The target is an ATP-binding protein from Thermomonosporaceae, possibly a single domain of it.

Target sequence: MEWTLTYPGLPAMVPAARAFVRAMLEETPRAEDVELVTSELVANSLRHTPAGLSGGTFTVAVTVRHGWARVAVTDSGSGDWRHAASRPGDDEEYGRGLLIVEVCADKAGHDVAEDGQTMWAEFTWRIR

Starting nanobody, numbered sequentially from its first residue: QVQLVESGGGLVQAGASLRLSCAASGSLSTFSLSFMGWYRQAPGKQRELVAAIVGSSGKTNYADSVKGRFTISRDRAKNMVYLQMNSLKPEDTAVYYCNFYGKGYPEPDDSWGQGTQVTVSS

Predicted complex (target, then binder):
């Protein structure tokens, strides 16, 4: 099962993105971890990529399978995001966000494409 | 809002142990939806994560400098988070802060304690 929603690149959309992810994963034991991670991925997209600029967007994709889930946040791909390839170490809030993703998710990463970047996280659990 | 009170700090010699406690109170309905941690800040340095525990899964994370020496744990019934610090070194000297980061609506709860001083002398 896969669901996708695209939002205006505005901080006011973060609660809606969290509610979307929570609803799709409510019946799993990982819903809480996924919601927290999504909040951090969206905040990152708004703060450090073109999605946070006027007219930008971010897209949240949720995939759920037996004992496995993935959340991905994709920005619009306009602007200077390619110049921020190194990990930020100059913003305590940003560094804490990445730490939360690393601790709460089982795997995480980013993919760079012609028209943007996707930050993603994967979650596993036992099926019983 | 969640309120946090740290305790257990003090002055000890290198090689000693301390146990820090963090008592959480307030609107604790989100405790299972939380990321809690111990951070420390030495004079002239930035605050850094020491150890963290996820409220729902109980997964833990440690800074490399404390792995094998420090253990984070929780008591959900008492709303407590602990940091057991063994084999303390002078480099561990800092103010230690408890942090609660939980899902609040519409904003996450991001609460900090007042800090407890840990001083390790040689």
């Amino acid at each position: 099962m896969e669901w996708t929603l695209t939002y205006p690149g505005l901080p006011a959309m973060v609660p809606a993105a969290r509610a979307f992810v929570r609803a799709m994963l409510e019946e799993t034991p990982r819903a809480e971890d996924v919601e927290l991670v999504t909040s951090e991925l969206v905040a990152n997209s708004l703060r450090h990529t073109p999605a946070g600029l006027s007219g930008g967007t971010f897209t949240v994709a949720v995939t759920v399978r037996h004992g496995w889930a993935r959340v991905a946040v994709t920005d619009s791909g306009s602007g200077d995001w390619r110049h921020a390839a190194s990990r930020p170490g100059d913003d305590e809030e940003y560094g804490r966000g990445l730490l939360i993703v690393e601790v709460c998710a089982d795997k995480a990463g980013h993919d760079v494409a012609e028209d943007g970047q996707t930050m993603w996280a994967e979650f596993t659990w036992r099926i019983r | 809002q969640v309120q946090l009170v740290e305790s257990g700090g003090g002055l000890v010699q290198a090689g000693a142990s301390l146990r820090l406690s963090c008592a959480a109170s307030g609107s604790l309905s989100t405790f299972s939806l939380s990321f809690m941690g111990w951070y420390r800040q030495a004079p002239g340095k930035q605050r850094e994560l020491v150890a963290a525990i996820v409220g729902s899964s109980g997964k833990t994370n440690y800074a490399d400098s404390v792995k094998g020496r420090f253990t984070i744990s929780r008591d959900r019934a008492k709303n407590m988070v602990y940091l057991q610090m063994n084999s303390l070194k002078p480099e561990d000297t800092a103010v230690y802060y408890c942090n609660f980061y939980g899902k609040g609506y519409p904003e996450p709860d991001d609460s900090w304690g007042q800090g407890t001083q840990v001083t390790v002398s040689s």

Every structure and every effect described here is computed by a model, and none has been tested at the bench.

The first mutant carries two mutations side by side in CDR3 of the nanobody, K103F and G104R. In the starting design, the incumbent at this point, Lys103 makes only slight contact with the target's Leu36, and Gly104 only grazes the target's Arg18. K103F swaps a positive charge for an aromatic ring, while G104R adds a long, positively charged side chain where there was none. Together they are predicted to be damaging, and the starting design remains the incumbent. The model finds no placement it trusts for either new side chain. One likely factor is that Arg104 brings a positive charge towards Arg18, which is also positive, but the pair was tried together, so the harm cannot be assigned to either mutation.

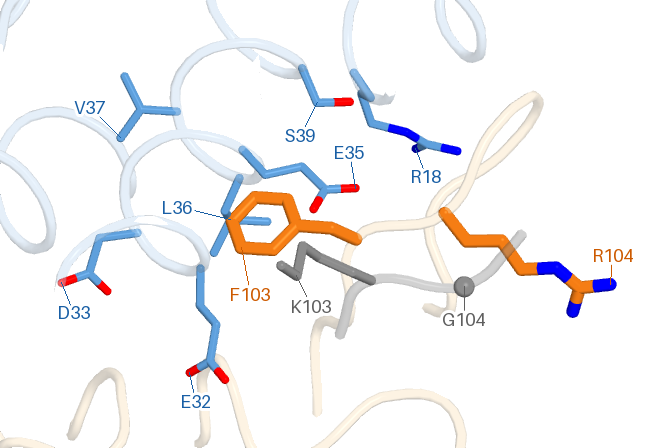
K103F and G104R on the nanobody, with the old side chains in gray, the new ones in orange and target residues including Arg18, Glu35 and Leu36 in blue. The close-ups each come from a single predicted structure, whose polar contacts are dashed; a bond that most other predictions lack is treated as absent in the text.

The next mutant changes CDR1 with F35Y. Phe35 of the incumbent lies against a greasy patch of the target formed by Leu99, Ile100 and Val103. The mutation keeps the aromatic ring and adds a hydroxyl group to it. It is predicted to be harmful, so Phe35 stays. The model no longer settles on a reliable position for the side chain. The added polar group probably sits poorly among apolar neighbors that offer it little in return.

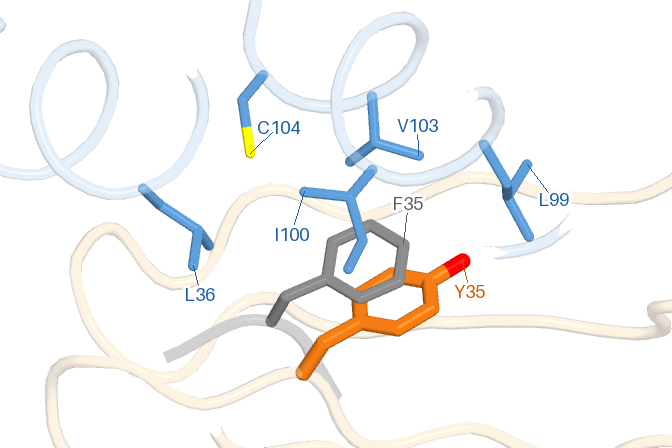
F35Y in CDR1, shown with the target's Leu99, Ile100 and Val103.

Two loops change at once in the mutant that combines L33P in CDR1 with Y101S in CDR3. Leu33 rests on the target's Glu32. Tyr101 does more: it hydrogen-bonds to the target's Glu40 and also lies against Glu40 and Ile100. The double mutant is predicted to be damaging, and the incumbent is unchanged. Neither replacement is placed with confidence. Serine is much smaller than tyrosine and has no ring, so it probably cannot cover the same surface, though the proline may be just as much to blame; this mutant does not separate them.

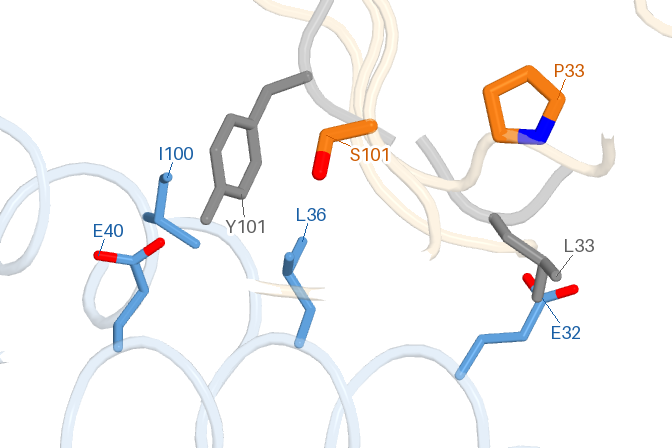
L33P and Y101S, shown with the target's Glu32, Glu40 and Ile100.

In CDR2, the mutation S56Q lengthens a small polar side chain. Ser56 touches the target's Glu32 and hydrogen-bonds to its neighbor Asp33. The longer glutamine is predicted to be tolerated, with no real change in either direction, and the incumbent keeps its serine. Gln56 still lies against Glu32, but the hydrogen bond to Asp33 is gone. Glutamine is polar like serine, which may be why this acidic part of the target accepts it.

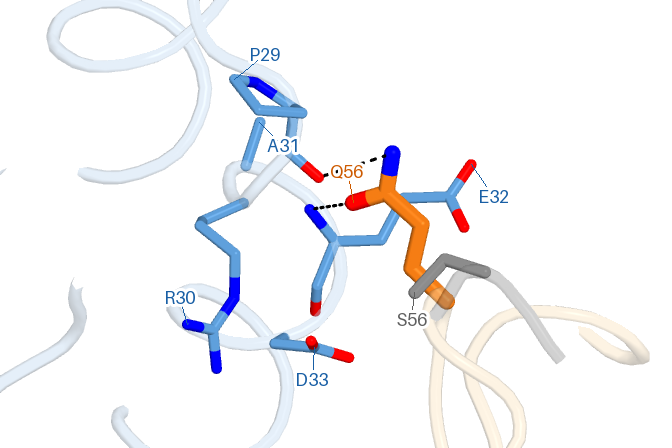
S56Q in CDR2, shown with the target's Glu32 and Asp33.

N99F places an aromatic ring in CDR3. Asn99 of the incumbent has only a light touch on the target's Arg96. The mutant is predicted to be harmful and is not carried forward. Its phenylalanine has no dependable modelled position. The mutation gives up a polar side chain next to a charged arginine in exchange for apolar bulk, a plausible reason for the loss, although so slight an original contact explains little by itself.

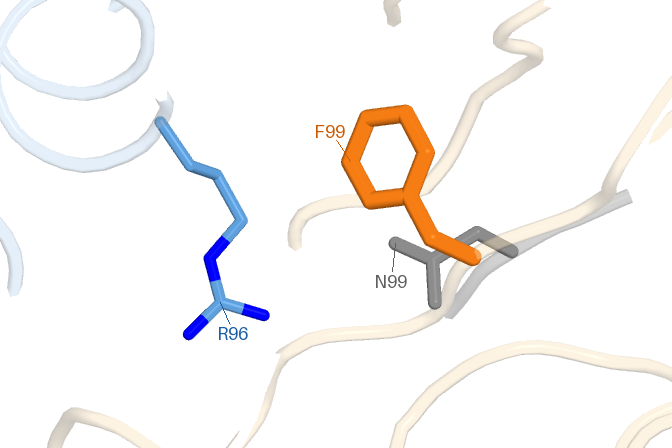
N99F in CDR3, shown with the target's Arg96.

Position 35 in CDR1 comes up again, now with F35V. Phe35 is still the residue covering the target's Leu99, Ile100 and Val103, and valine would keep its apolar character while removing the ring and much of the bulk. This mutation is predicted to be advantageous, and the F35V design becomes the incumbent. Val35 itself now touches only Ile100. Around it, the nanobody's Tyr39 gains a hydrogen bond to the target's Arg96 and contact with Leu99, Ala52 reaches Val103, and Lys59 is no longer crowded by the target's Arg30, which has the same charge. A smaller apolar side chain seems to let its neighbors share the greasy patch.

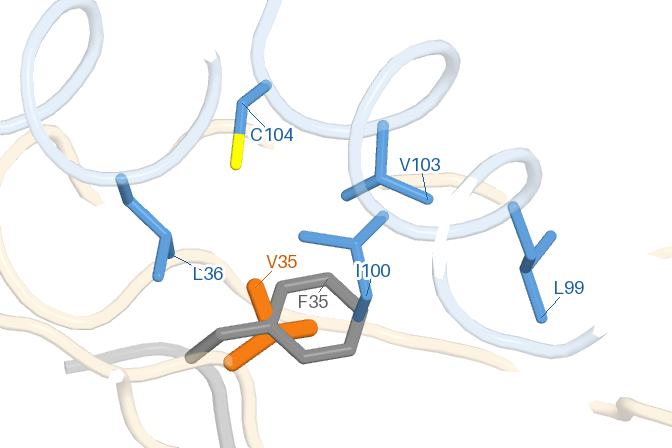
F35V in CDR1, shown with the target's Leu99, Ile100 and Val103.

K59R exchanges one positively charged residue for another in CDR2. In the new incumbent, the side chain of Lys59 hydrogen-bonds to the target's backbone at Val103 and Ala105. The arginine mutant is predicted to be harmless but no improvement, so lysine stays. Arg59 forms a salt bridge with the target's Asp106, yet it also comes close to the like-charged Arg30. The attraction and the repulsion may roughly cancel.

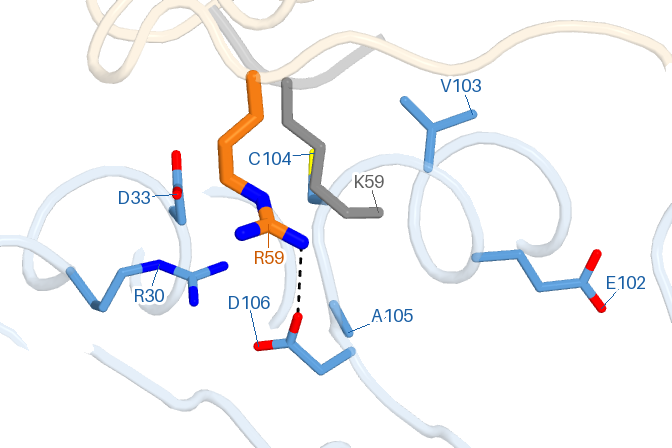
K59R in CDR2, shown with the target's Arg30, Val103, Ala105 and Asp106.

Tyr101 in CDR3 is now changed alone, by Y101L. In the incumbent it hydrogen-bonds to the target's Glu40 and lies against Glu40, Arg96 and Ile100. Leucine keeps an apolar side chain but has neither ring nor hydroxyl. The mutation is predicted to be severely damaging, and the incumbent stands. No trustworthy pose emerges for Leu101. Leucine cannot make a side-chain hydrogen bond to Glu40, and that is probably a large part of the cost.

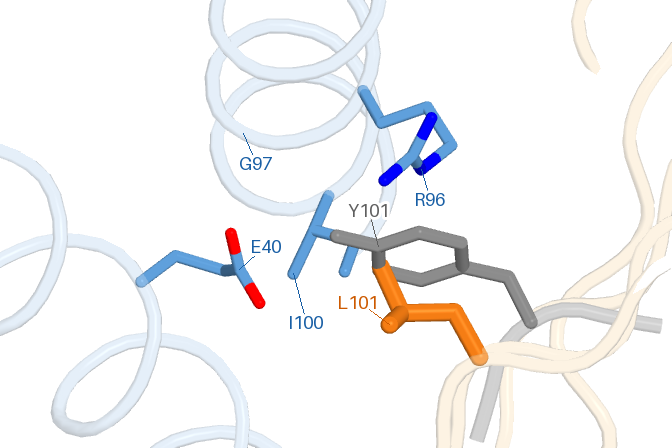
Y101L in CDR3, shown with the target's Glu40, Arg96 and Ile100.

Next door, G102P replaces the smallest residue with a rigid one. Gly102 has little more than a passing contact with the target's Leu36. The mutant is predicted to be harmful, and glycine is retained. The model is unsure where the proline goes. Lost contacts do not account for this result; proline is bulkier and stiffer than glycine, so the loop itself may be disturbed.

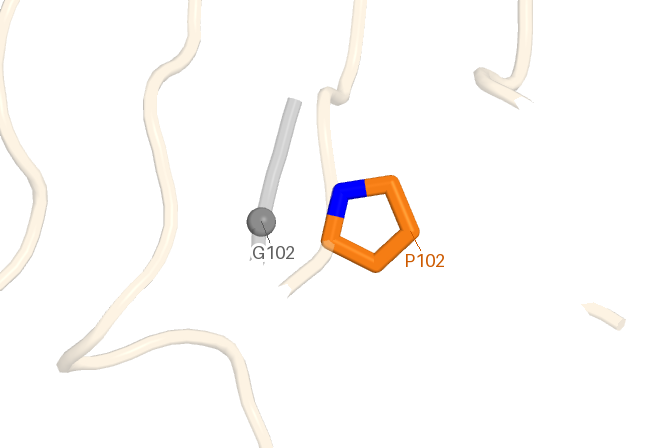
G102P in CDR3, with no target residue close enough to be drawn.

S32F puts a large aromatic side chain in CDR1, where Ser32 just meets the target's Glu32. The mutation is predicted to be strongly harmful, and the incumbent keeps its serine. Phe32 is given no reliable position. A big apolar ring has little to offer a negatively charged neighbor, which probably contributes to the penalty.

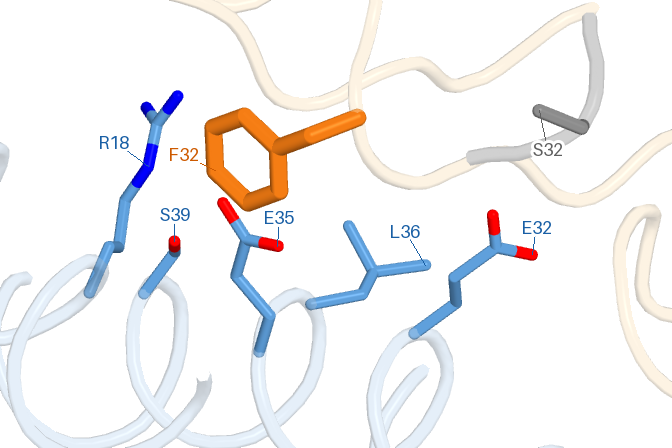
S32F in CDR1, shown with the target's Glu32, Glu35 and Leu36.

Y105V trims an aromatic residue in CDR3. Tyr105 lies against the target's Ala12 and Pro15. The valine mutant is predicted to be tolerated, neither better nor worse, and is not carried forward. Val105 keeps its contact with Pro15 but loses Ala12, and nearby Lys103 of the nanobody loses a salt bridge with the target's Glu35. Valine is still apolar, which may be enough here; the ring does not appear essential.

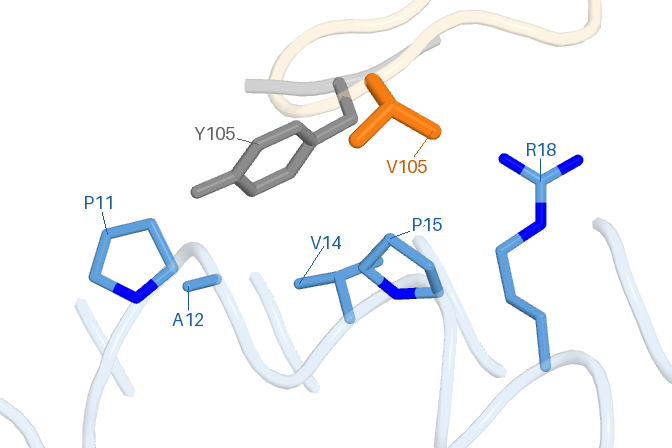
Y105V in CDR3, shown with the target's Ala12 and Pro15.

S56I tests an apolar, branched side chain at the CDR2 position where glutamine was tried earlier. Ser56 of the incumbent touches the target's Glu32 and hydrogen-bonds to Asp33. Isoleucine is predicted to be damaging, so serine remains. The model cannot place it convincingly. Since glutamine also lost the bond to Asp33 and was tolerated, the likelier problem is an apolar side chain facing two acidic residues.

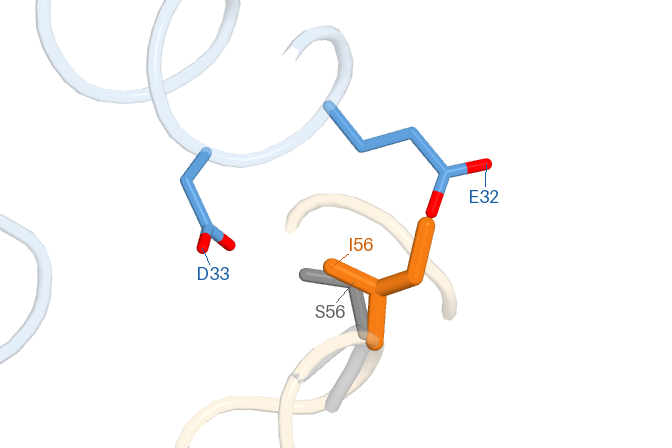
S56I in CDR2, shown with the target's Glu32 and Asp33.

A further double mutant joins G104Q and D110E, both in CDR3. Gly104 only brushes the target's Arg18, whereas Asp110 forms a salt bridge with the target's Arg96. The pair is predicted to be harmless, with no gain, and the incumbent is kept. Gln104 finds no lasting contact on the target, while Glu110 preserves the salt bridge. Lys103 of the nanobody moves away from the like-charged Arg18 and loses its salt bridge with Glu35. Glutamate has the same negative charge as aspartate, which fits the unchanged bond to Arg96.

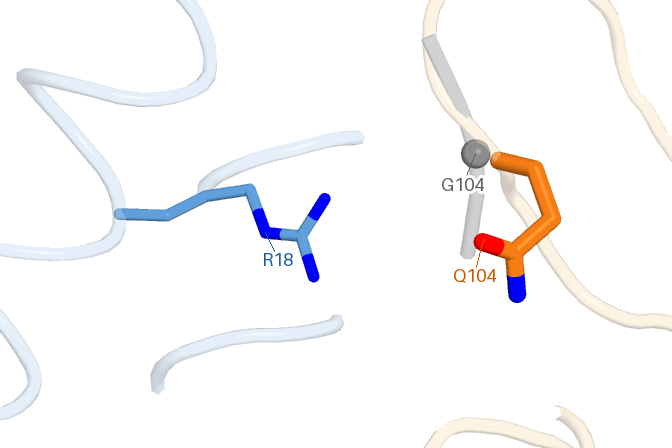
G104Q in CDR3, shown with the target's Arg18.

S32R and Y105G are made together, one in CDR1 and one in CDR3. Ser32 still makes only marginal contact with the target's Glu32, and Tyr105 still covers Ala12 and Pro15. The first mutation adds a long positive side chain; the second removes a side chain altogether. The mutant is predicted to be highly advantageous and becomes the incumbent. Arg32 lies against Glu32 and forms a salt bridge with the target's Glu35, although it also comes near the positive Arg18 and Arg22. Gly105 keeps no steady contact. Elsewhere, Lys103 gains a salt bridge with the target's Glu40, while Val35 loses Ile100. Opposite charges meeting at position 32 offer a natural explanation, but the share owed to Gly105 is unknown.

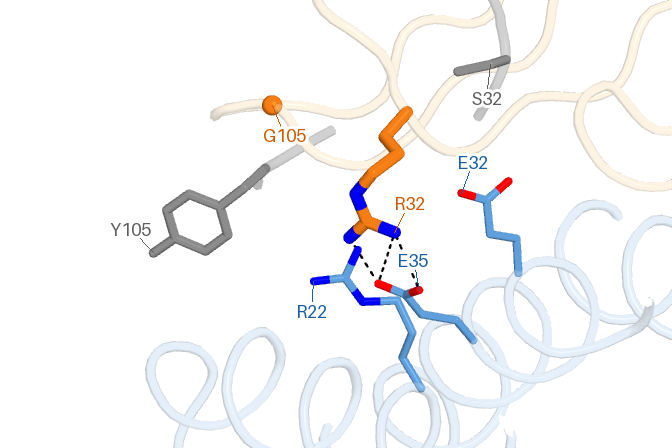
S32R and Y105G, shown with the target's Arg22, Glu32 and Glu35.

P108K changes a CDR3 residue that has no steady contact with the target at all. It replaces a rigid apolar residue with a long, positively charged one. The mutation is predicted to be helpful, and the design carrying it is the new incumbent. Lys108 forms a salt bridge with the target's Glu93, a pairing of opposite charges that probably accounts for some of the gain. Other contacts shift as well: Val35 touches Ile100 again, Ser56 hydrogen-bonds to Glu32, and the backbone of Lys103 hydrogen-bonds to Ser39. Arg32 gives up its salt bridge with Glu35 but also leaves the crowding by Arg18 and Arg22.

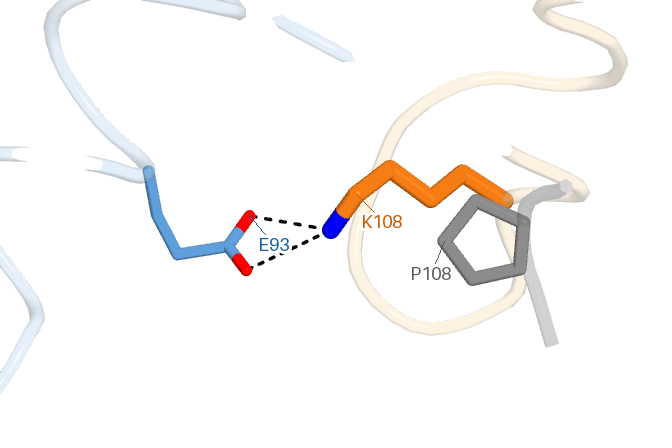
P108K in CDR3, shown with the target's Glu93.

N61Q lengthens a CDR2 side chain while keeping its amide group. Asn61 lies against the target's Val103. The mutant is predicted to be tolerated without benefit, and the incumbent stays as it is. Gln61 maintains the contact with Val103. At a distance, the nanobody's Trp112 comes to rest on the target's Arg96, while Tyr39 loses its hydrogen bond to that same residue. The two side chains are chemically alike, which suits the neutral result.

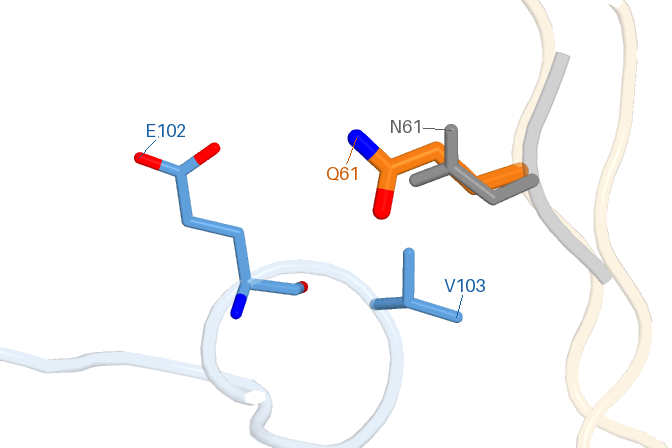
N61Q in CDR2, shown with the target's Glu102 and Val103.

The best design overall is therefore the one completed by P108K. It carries S32R, F35V, Y105G and P108K, and is predicted to be far better than the starting nanobody.

Final nanobody: QVQLVESGGGLVQAGASLRLSCAASGSLSTFRLSVMGWYRQAPGKQRELVAAIVGSSGKTNYADSVKGRFTISRDRAKNMVYLQMNSLKPEDTAVYYCNFYGKGGPEKDDSWGQGTQVTVSS

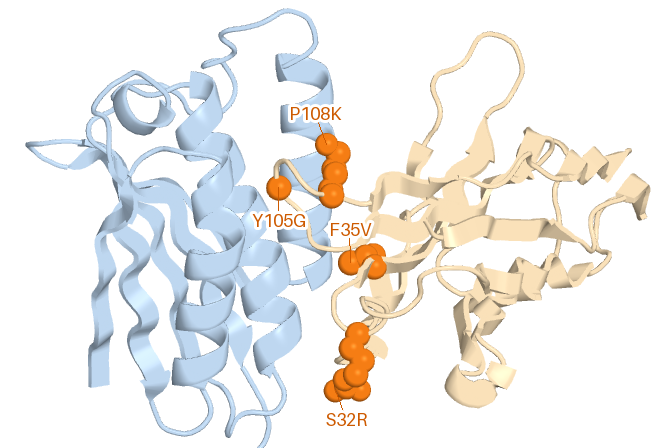
The whole final complex, with the target in pale blue, the nanobody in pale orange and the side chains that differ from the start as orange spheres.

This target presents a greasy patch, made by Leu99, Ile100 and Val103, beside a surface rich in acidic residues, with Arg96 as a positive point between partners. The predictions favor a binder that answers each with matching chemistry.

Against the greasy patch, position 35 of the nanobody favors a compact apolar side chain: valine is preferred to phenylalanine, and tyrosine is disfavored. Position 61, which also meets Val103, accepts either asparagine or glutamine.

Facing the acidic surface, position 56 should stay polar, as serine or glutamine, and not become isoleucine. Position 108 favors lysine, which was tested alone and pairs with Glu93. Arginine at position 32 looks promising beside Glu32 and Glu35, but its benefit was seen only together with Y105G; a bulky phenylalanine there is strongly disfavored. Position 59 accepts lysine or arginine, both positively charged.

Tyr101 appears to be a central residue, joining a hydrogen bond to Glu40 with contact to Arg96 and Ile100, and leucine is a very poor substitute. For Arg96, an acidic residue at position 110 is the natural partner: aspartate and glutamate both keep the salt bridge, though glutamate was tried only alongside G104Q. Asn99 is better left in place than replaced by phenylalanine, and in the final model it hydrogen-bonds to Arg96.

The rest of CDR3 calls for restraint. Gly102 should not become proline. Position 105 does not need its tyrosine, since valine is tolerated and glycine is present in the best design. Changing Lys103 and Gly104 together to phenylalanine and arginine is disfavored, with the cause unresolved. Leu33 is also worth keeping, although its replacement by proline was never tested apart from the loss of Tyr101. In short, the predictions favor small apolar contacts on the greasy patch, positive charge towards the glutamates and negative charge towards Arg96, and they warn against large apolar side chains at the charged edge.